Design review: a minibinder against molybdopterin-guanine dinucleotide biosynthesis protein B

The starting design was a 93-residue minibinder that lay against a helix and neighboring loops of bacterial molybdopterin-guanine dinucleotide biosynthesis protein B. Structures and outcomes alike were computed: a prediction, not an assay, decided each verdict.

Target sequence: MKYFAVSGYSNCGKTSLISDIAREMTDRGYKIAIIKHSEHSIITGEKDTDKFLKSGISDVAFWGKDGYILYSRNTVDLNELIARYIDFDFIIIEGGKHIEELPKVWIGAPDSGIKNIVALITGEEKKWNIPTFKRKNISSLVSFLLSL

Starting binder: NPVGPEDVIITLLERKPRRIKALVRIRDGDRVRYYKLRAERERGNIFVHKLLNLLFELTVHGDSITLRVYEKRGDEWVLIVDVRVRYTYRPEQ

Predicted structure:
Amino acid sequence: MKYFAVSGYSNCGKTSLISDIAREMTDRGYKIAIIKHSEHSIITGEKDTDKFLKSGISDVAFWGKDGYILYSRNTVDLNELIARYIDFDFIIIEGGKHIEELPKVWIGAPDSGIKNIVALITGEEKKWNIPTFKRKNISSLVSFLLSL
Amino acid sequence: NPVGPEDVIITLLERKPRRIKALVRIRDGDRVRYYKLRAERERGNIFVHKLLNLLFELTVHGDSITLRVYEKRGDEWVLIVDVRVRYTYRPEQ
């Protein structure tokens, strides 16, 4: 498995779980990319870059001393975006709960309307027919994800 | 109109017995899509890359590639691209 989502309902701790998973995978020597799905417009926060984008320029790069940021107003499908990171070992998507073909680590009790849940993160004692992990068991979760 | 050979550009970046890496540019109406694919050999000269609801099948014929792209619609895989194009070989180095 090369890509998966971390999904759940609002305020379920998606970002913190992704950070812990990514840290564990990086500590094991894997190269990780993260894609965050958001309904919000792109926010630059940099005055000159924002001016270029407001002028109708579709593509702007911020070239800093320690890295770069690429801004684009061109639309992209998730398929294209994932393909951009093909040379990474794993791509983690934050969100995307309704994308049926996207394998998901689900935080909380499973929802029958959500397809392709491959692992659950829950403290509940109820048993499901889905591999289940407690929130603190990151090493076991990562070992499971690596086995897929 | 369906995607034709004139709408597709394929650049082959890596050619190994079990794997190819390719850049695929597809013009579909007014939208152009770019895919960097790492297709694994399924059998013979047929290489496959699954990417969410898309399945890319690249059949290598010496200096050309037959590209078939399937899109999952419900429980079915629907063929949406079926073209044969000459490719450019530009190995990464």
């Amino acid at each position: 498995m090369k890509y998966f989502a971390v999904s759940g309902y609002s305020n379920c701790g998606k970002t913190s779980l992704i950070s812990d998973i990514a840290r564990e995978m990086t500590d094991r020597g894997y190269k990780i990319a993260i894609i965050k799905h958001s309904e919000h417009s792109i926010i630059t926060g940099e005055k000159d870059t924002d001016k270029f984008l407001k002028s109708g320029i579709s593509d702007v790069a911020f070239w800093g001393k320690d890295g770069y940021i690429l801004y684009s107003r061109n639309t992209v499908d998730l398929n294209e975006l994932i393909a951009r990171y093909i040379d990474f070992d794993f791509i983690i998507i934050e969100g995307g709960k309704h994308i049926e073909e996207l394998p998901k680590v689900w935080i909380g009790a499973p929802d029958s309307g959500i397809k392709n849940i491959v692992a659950l993160i829950t403290g509940e004692e109820k048993k499901w027919n889905i591999p289940t992990f407690k929130r603190k068991n990151i090493s076991s979760l990562v070992s499971f994800l690596l086995s897929l | 109109n369906p995607v034709g050979p004139e709408d597709v550009i394929i650049t082959l970046l890596e050619r190994k017995p079990r794997r190819i890496k390719a850049l695929v540019r597809i013009r579909d109406g007014d939208r152009v899509r770019y895919y960097k694919l790492r297709a694994e050999r399924e059998r013979g000269n047929i290489f496959v890359h699954k990417l969410l609801n898309l399945l890319f099948e690249l059949t290598v014929h010496g200096d050309s590639i037959t590209l078939r792209v399937y899109e999952k619609r419900g429980d079915e895989w629907v063929l949406i691209v079926d073209v044969r194009v000459r490719y450019t070989y530009r190995p990464e180095q």

The binder's third strand ran along the target helix. Binder R31 and R33 formed salt bridges with an acidic patch at target D77 and E80, Y35 rested on target N79 and E80, and K36 joined K21 of the second strand in pairing with target D87. In a binder loop, L52 nestled among target Y3, L78, N79, I82, E101 and L102, while N53 hydrogen-bonded to target N79.

All substitutions were in the binder. Each candidate was built on, and compared with, the best design so far, called the reference.

Candidate 1. Given R31→N and R38→H, the model expected diminished binding. Both lay on the third strand. R31 had bridged to target D77 and E80 and hydrogen-bonded to the backbone of target T75, while R38 had held target I86 through packing and a backbone hydrogen bond, despite the like charge of target K2 nearby. The candidate could not be placed confidently. Losing these long, charged side chains probably hurt, but their shares could not be separated.

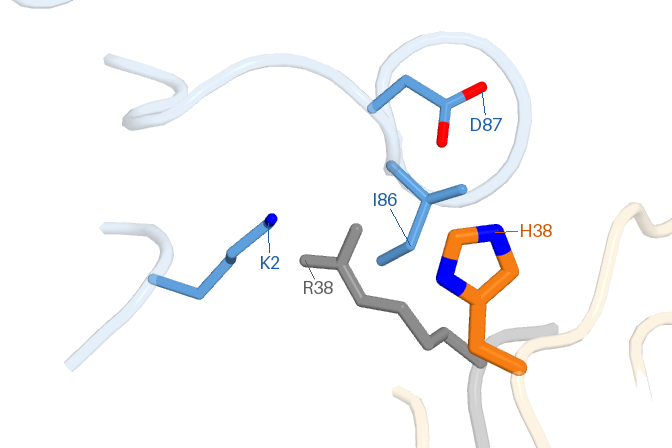
R38→H near target K2, I86 and D87, with the old side chain gray, the new one orange and target residues blue. Only one of the repeated predictions is pictured each time, with dashes for its possible hydrogen bonds; the text goes by what most predictions agree on, which may be fewer bonds.

Candidate 2. Under V32→N, predicted binding was essentially unaffected. Valine and asparagine both only grazed target E80, so this third-strand position seemed to contribute little. The reference stayed.

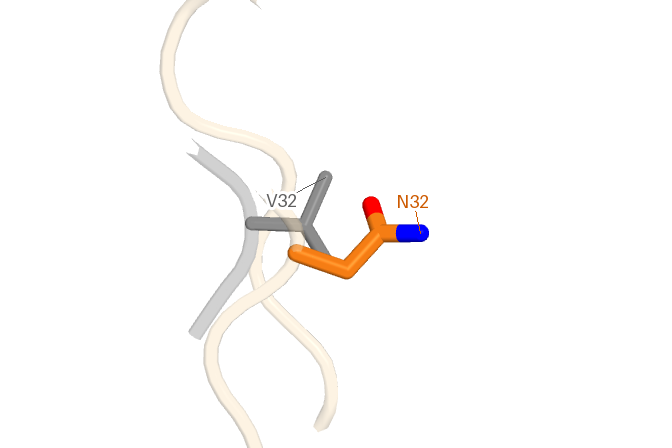
V32→N, with no target residue close enough to be drawn.

Candidate 3. The predicted effect of R31→S, Y35→L, H49→N and K72→Q was weaker binding. Serine gave up the charge facing target D77 and E80, and leucine removed the aromatic ring from target N79 and E80. H49, on the fourth strand, had only brushed target I86, whereas K72, on the sixth, had leaned on target E101. No reliable pose emerged, and no single substitution could be blamed.

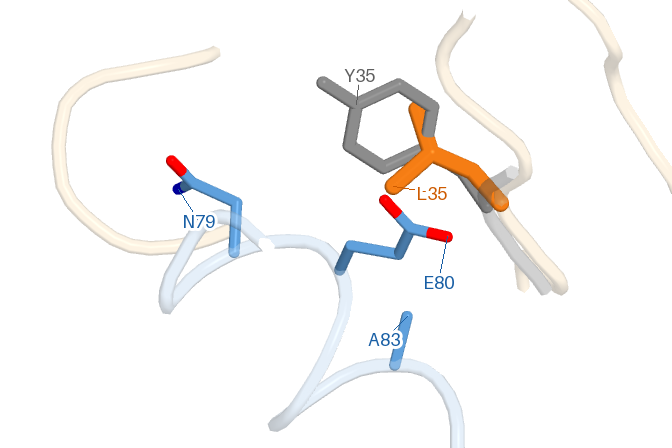
Y35→L beside target N79, E80 and A83.

Candidate 4. Given Y34→F and R86→P, the model expected binding to be about the same. Binder position 34 hydrogen-bonded to target E80 through its backbone, a bond that survived removal of the hydroxyl. Binder position 86, on the seventh strand, had no lasting contact in either form. Binder H49 settled against target I86, to no evident benefit, and the reference stood.

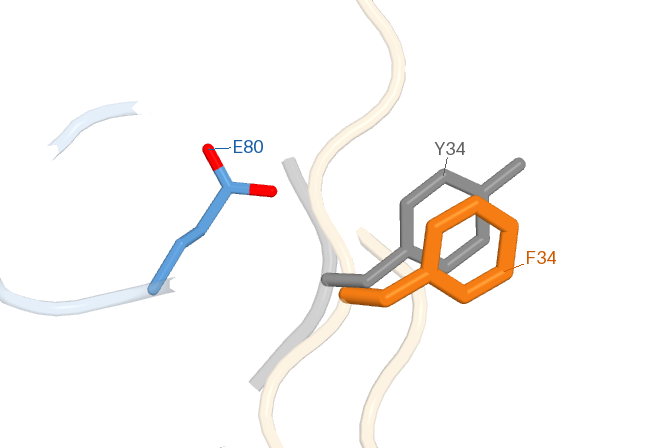
Y34→F beside target E80.

Candidate 5. Under H49→Q, predicted binding was better, and this became the reference. Flexible glutamine skimmed target I86 just as the histidine ring had. Nearby, binder L51 lost its backbone hydrogen bond to target N79 and its packing on target N79 and I82. The contacts did not explain the gain.

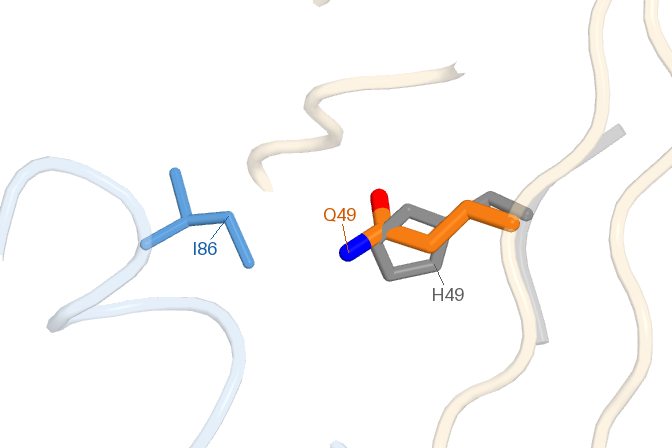
H49→Q beside target I86.

Candidate 6. The computed effect of K21→M, R33→Q, R38→F and L54→M was much weaker binding. K21 had paired with target D87, and R33 with target D77 while lying against target E80. R38 had sat near target K2, and L54, on the fifth strand, against target N79. The complex could not be modelled with confidence. Removing two salt-bridging charges was a plausible cause, though none of the four was tested alone.

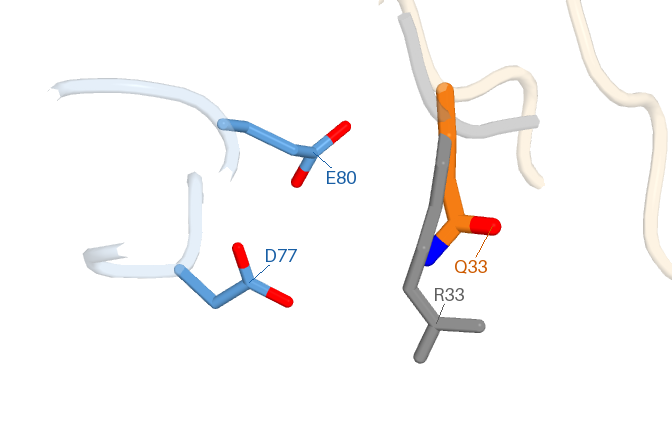
R33→Q beside target D77 and E80.

Candidate 7. Given D28→Q, Y34→F, L58→Q and T88→E, the model expected diminished binding. F34 kept the backbone bond to target E80, the other three positions had no steady contact before or after, and binder L51 gained packing on target A83. The interface offered no explanation. Since Y34→F had been tolerated in candidate 4, an indirect effect on the binder's fold, perhaps from making strand residue L58 polar, was possible.

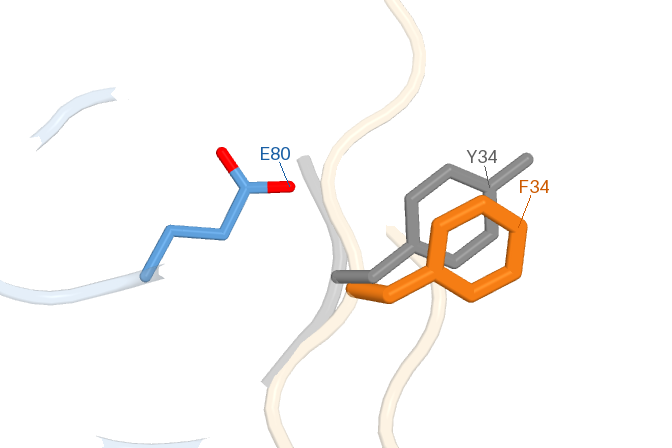
Y34→F next to target E80.

Candidate 8. Under Y35→H, predicted binding was far worse. Tyrosine had covered target N79, E80 and A83. Histidine still rested on the latter two, but traded packing on N79 for a hydrogen bond. The smaller, more polar ring presumably covered this face of the helix less well, and the new bond did not compensate.

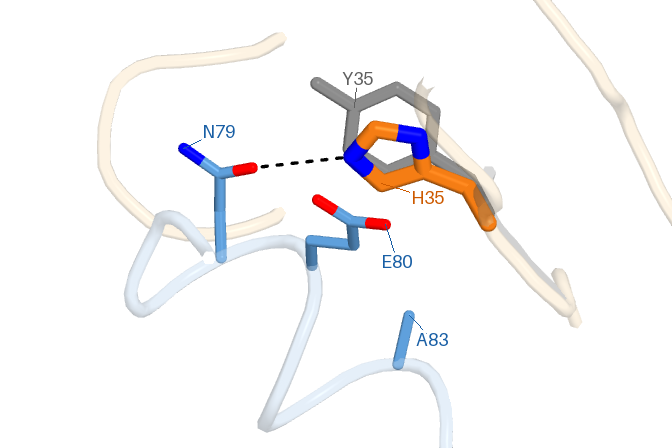
Y35→H against target N79, E80 and A83.

Candidate 9. The predicted effect of R31→H was much weaker binding. Arginine had bridged to both target D77 and E80, and with histidine no dependable pose was found. Being shorter and mostly uncharged, histidine was probably unable to serve the two carboxylates.

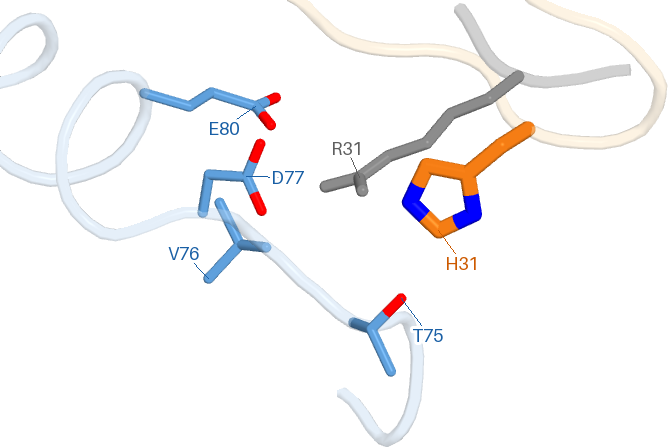
R31→H near target T75, V76, D77 and E80.

Candidate 10. Given R31→N, the model expected greatly diminished binding. Asparagine could donate hydrogen bonds but lacked arginine's reach and charge, and the pose was again uncertain. This suggested that the acidic patch needed a long, positive side chain, and that losing binder R31 could alone have accounted for candidates 1 and 3.

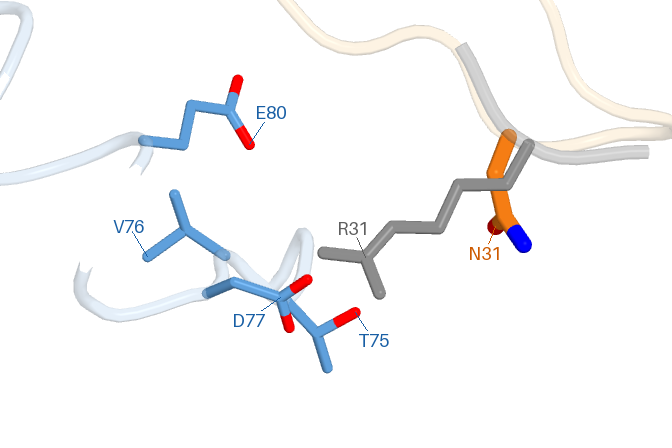
R31→N near target T75, V76, D77 and E80.

Candidate 11. Under N53→H, predicted binding was far worse. The loop asparagine had hydrogen-bonded to target N79 and rested against target E101. With histidine, the binder had no convincing placement. The bulkier ring may have missed the bond or disturbed the loop that presented binder L52.

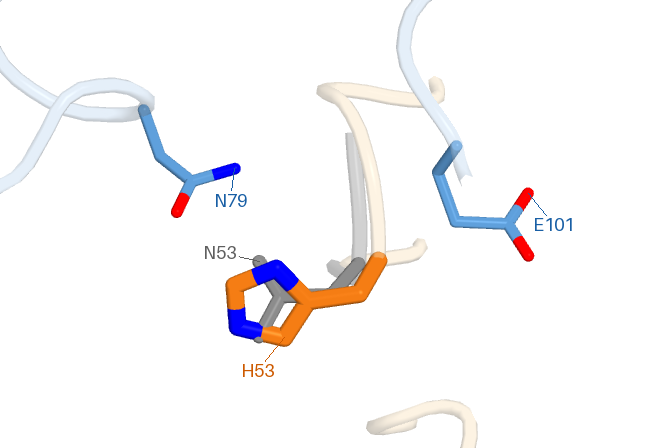
N53→H near target N79 and E101.

Candidate 12. The computed effect of E6→G and Y35→W was stronger binding, and both were carried forward. Binder position 6, in a loop, had no steady contact either way. Tryptophan hydrogen-bonded to target N79 and lay on target E80 and A83, while binder Y34 lost its backbone bond to target E80 and binder N53 left target E101. Histidine had made the same contacts at position 35 and fared poorly, so the larger ring was a likelier benefit than the hydrogen bond. A contribution from E6→G could not be excluded.

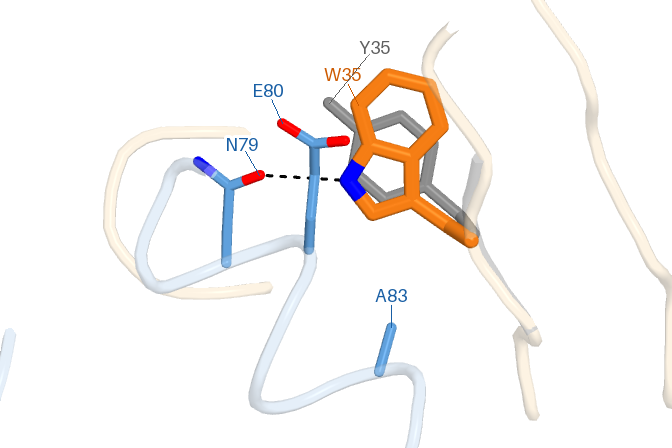
Y35→W against target N79, E80 and A83.

Candidate 13. Given K36→R, K50→Q, N53→Q and L54→V, the model expected greatly diminished binding. R36 preserved the packing on target I86 and the salt bridge to target D87, and position 50 remained marginal near target Y3. However, the longer Q53 lost the hydrogen bond to target N79, and the shorter V54 hardly reached that residue. Binder L51 gained packing there, but the looser hold of positions 53 and 54 was the most plausible cause.

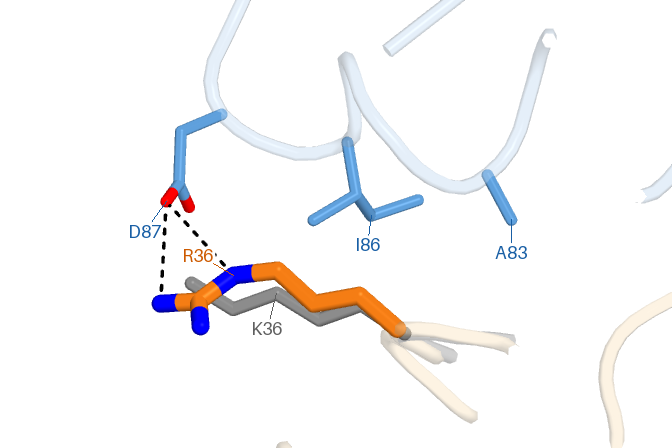
K36→R near target A83, I86 and D87.

Candidate 14. Under R86→P, predicted binding was essentially unaffected. As in candidate 4, neither side chain engaged the target steadily. The substitution was not kept.

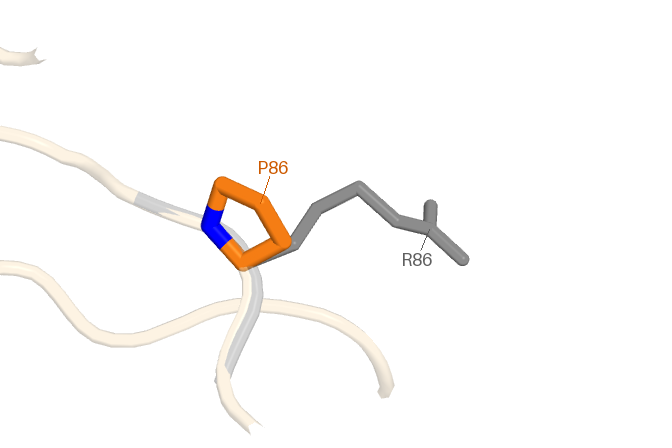
R86→P, with no target residue close enough to be drawn.

Candidate 15. The predicted effect of I9→L, R18→D, V32→E and Y34→A was stronger binding, and all four were kept. Binder positions 9, on the first strand, and 18, in a loop, made no steady contact, and E32 just reached target E80. Y34 had grazed target E80 and R84, whereas A34 regained the backbone hydrogen bond to E80. Shedding the ring may have let the strand settle closer, although no substitution was isolated.

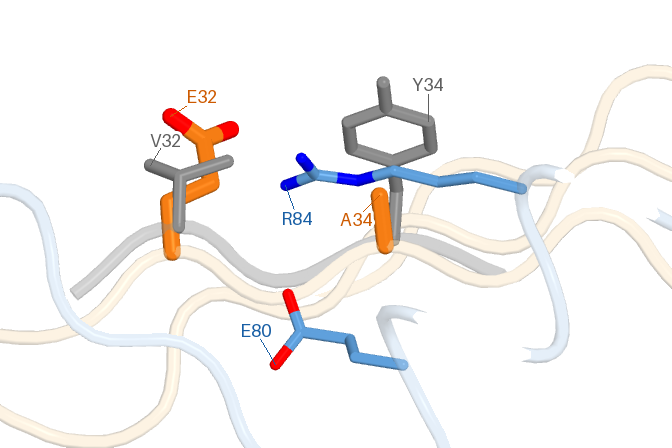
Y34→A and V32→E near target E80 and R84.

Candidate 15 was the best design overall, with a confidently modelled interface and predicted binding far better than at the start. It carried E6→G, I9→L, R18→D, V32→E, Y34→A, Y35→W and H49→Q.

Final binder: NPVGPGDVLITLLERKPDRIKALVRIRDGDRERAWKLRAERERGNIFVQKLLNLLFELTVHGDSITLRVYEKRGDEWVLIVDVRVRYTYRPEQ

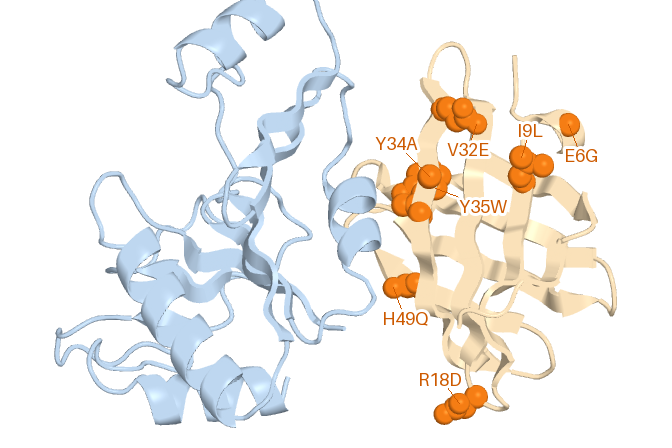
The whole final complex, with the target pale blue, the binder pale orange and side chains that differ from the start as orange spheres.

For this target, the predictions favored long, positive side chains facing the acidic residues: binder R31 and R33 at target D77 and E80, and binder K21 and K36 at target D87. The evidence was firmest for R31. They favored a large aromatic at binder position 35, with tryptophan in the best design, and a compact N53 beside L54 to hold target N79. Binder L52 filled the largely hydrophobic patch around target Y3, L78, I82 and L102, but was never varied. Binder position 34 bonded through its backbone and needed no ring, and glutamine was preferred to histidine at 49 for reasons that remained unclear. The changes to avoid were short, neutral residues at binder position 31, histidine at 35, and larger side chains at 53.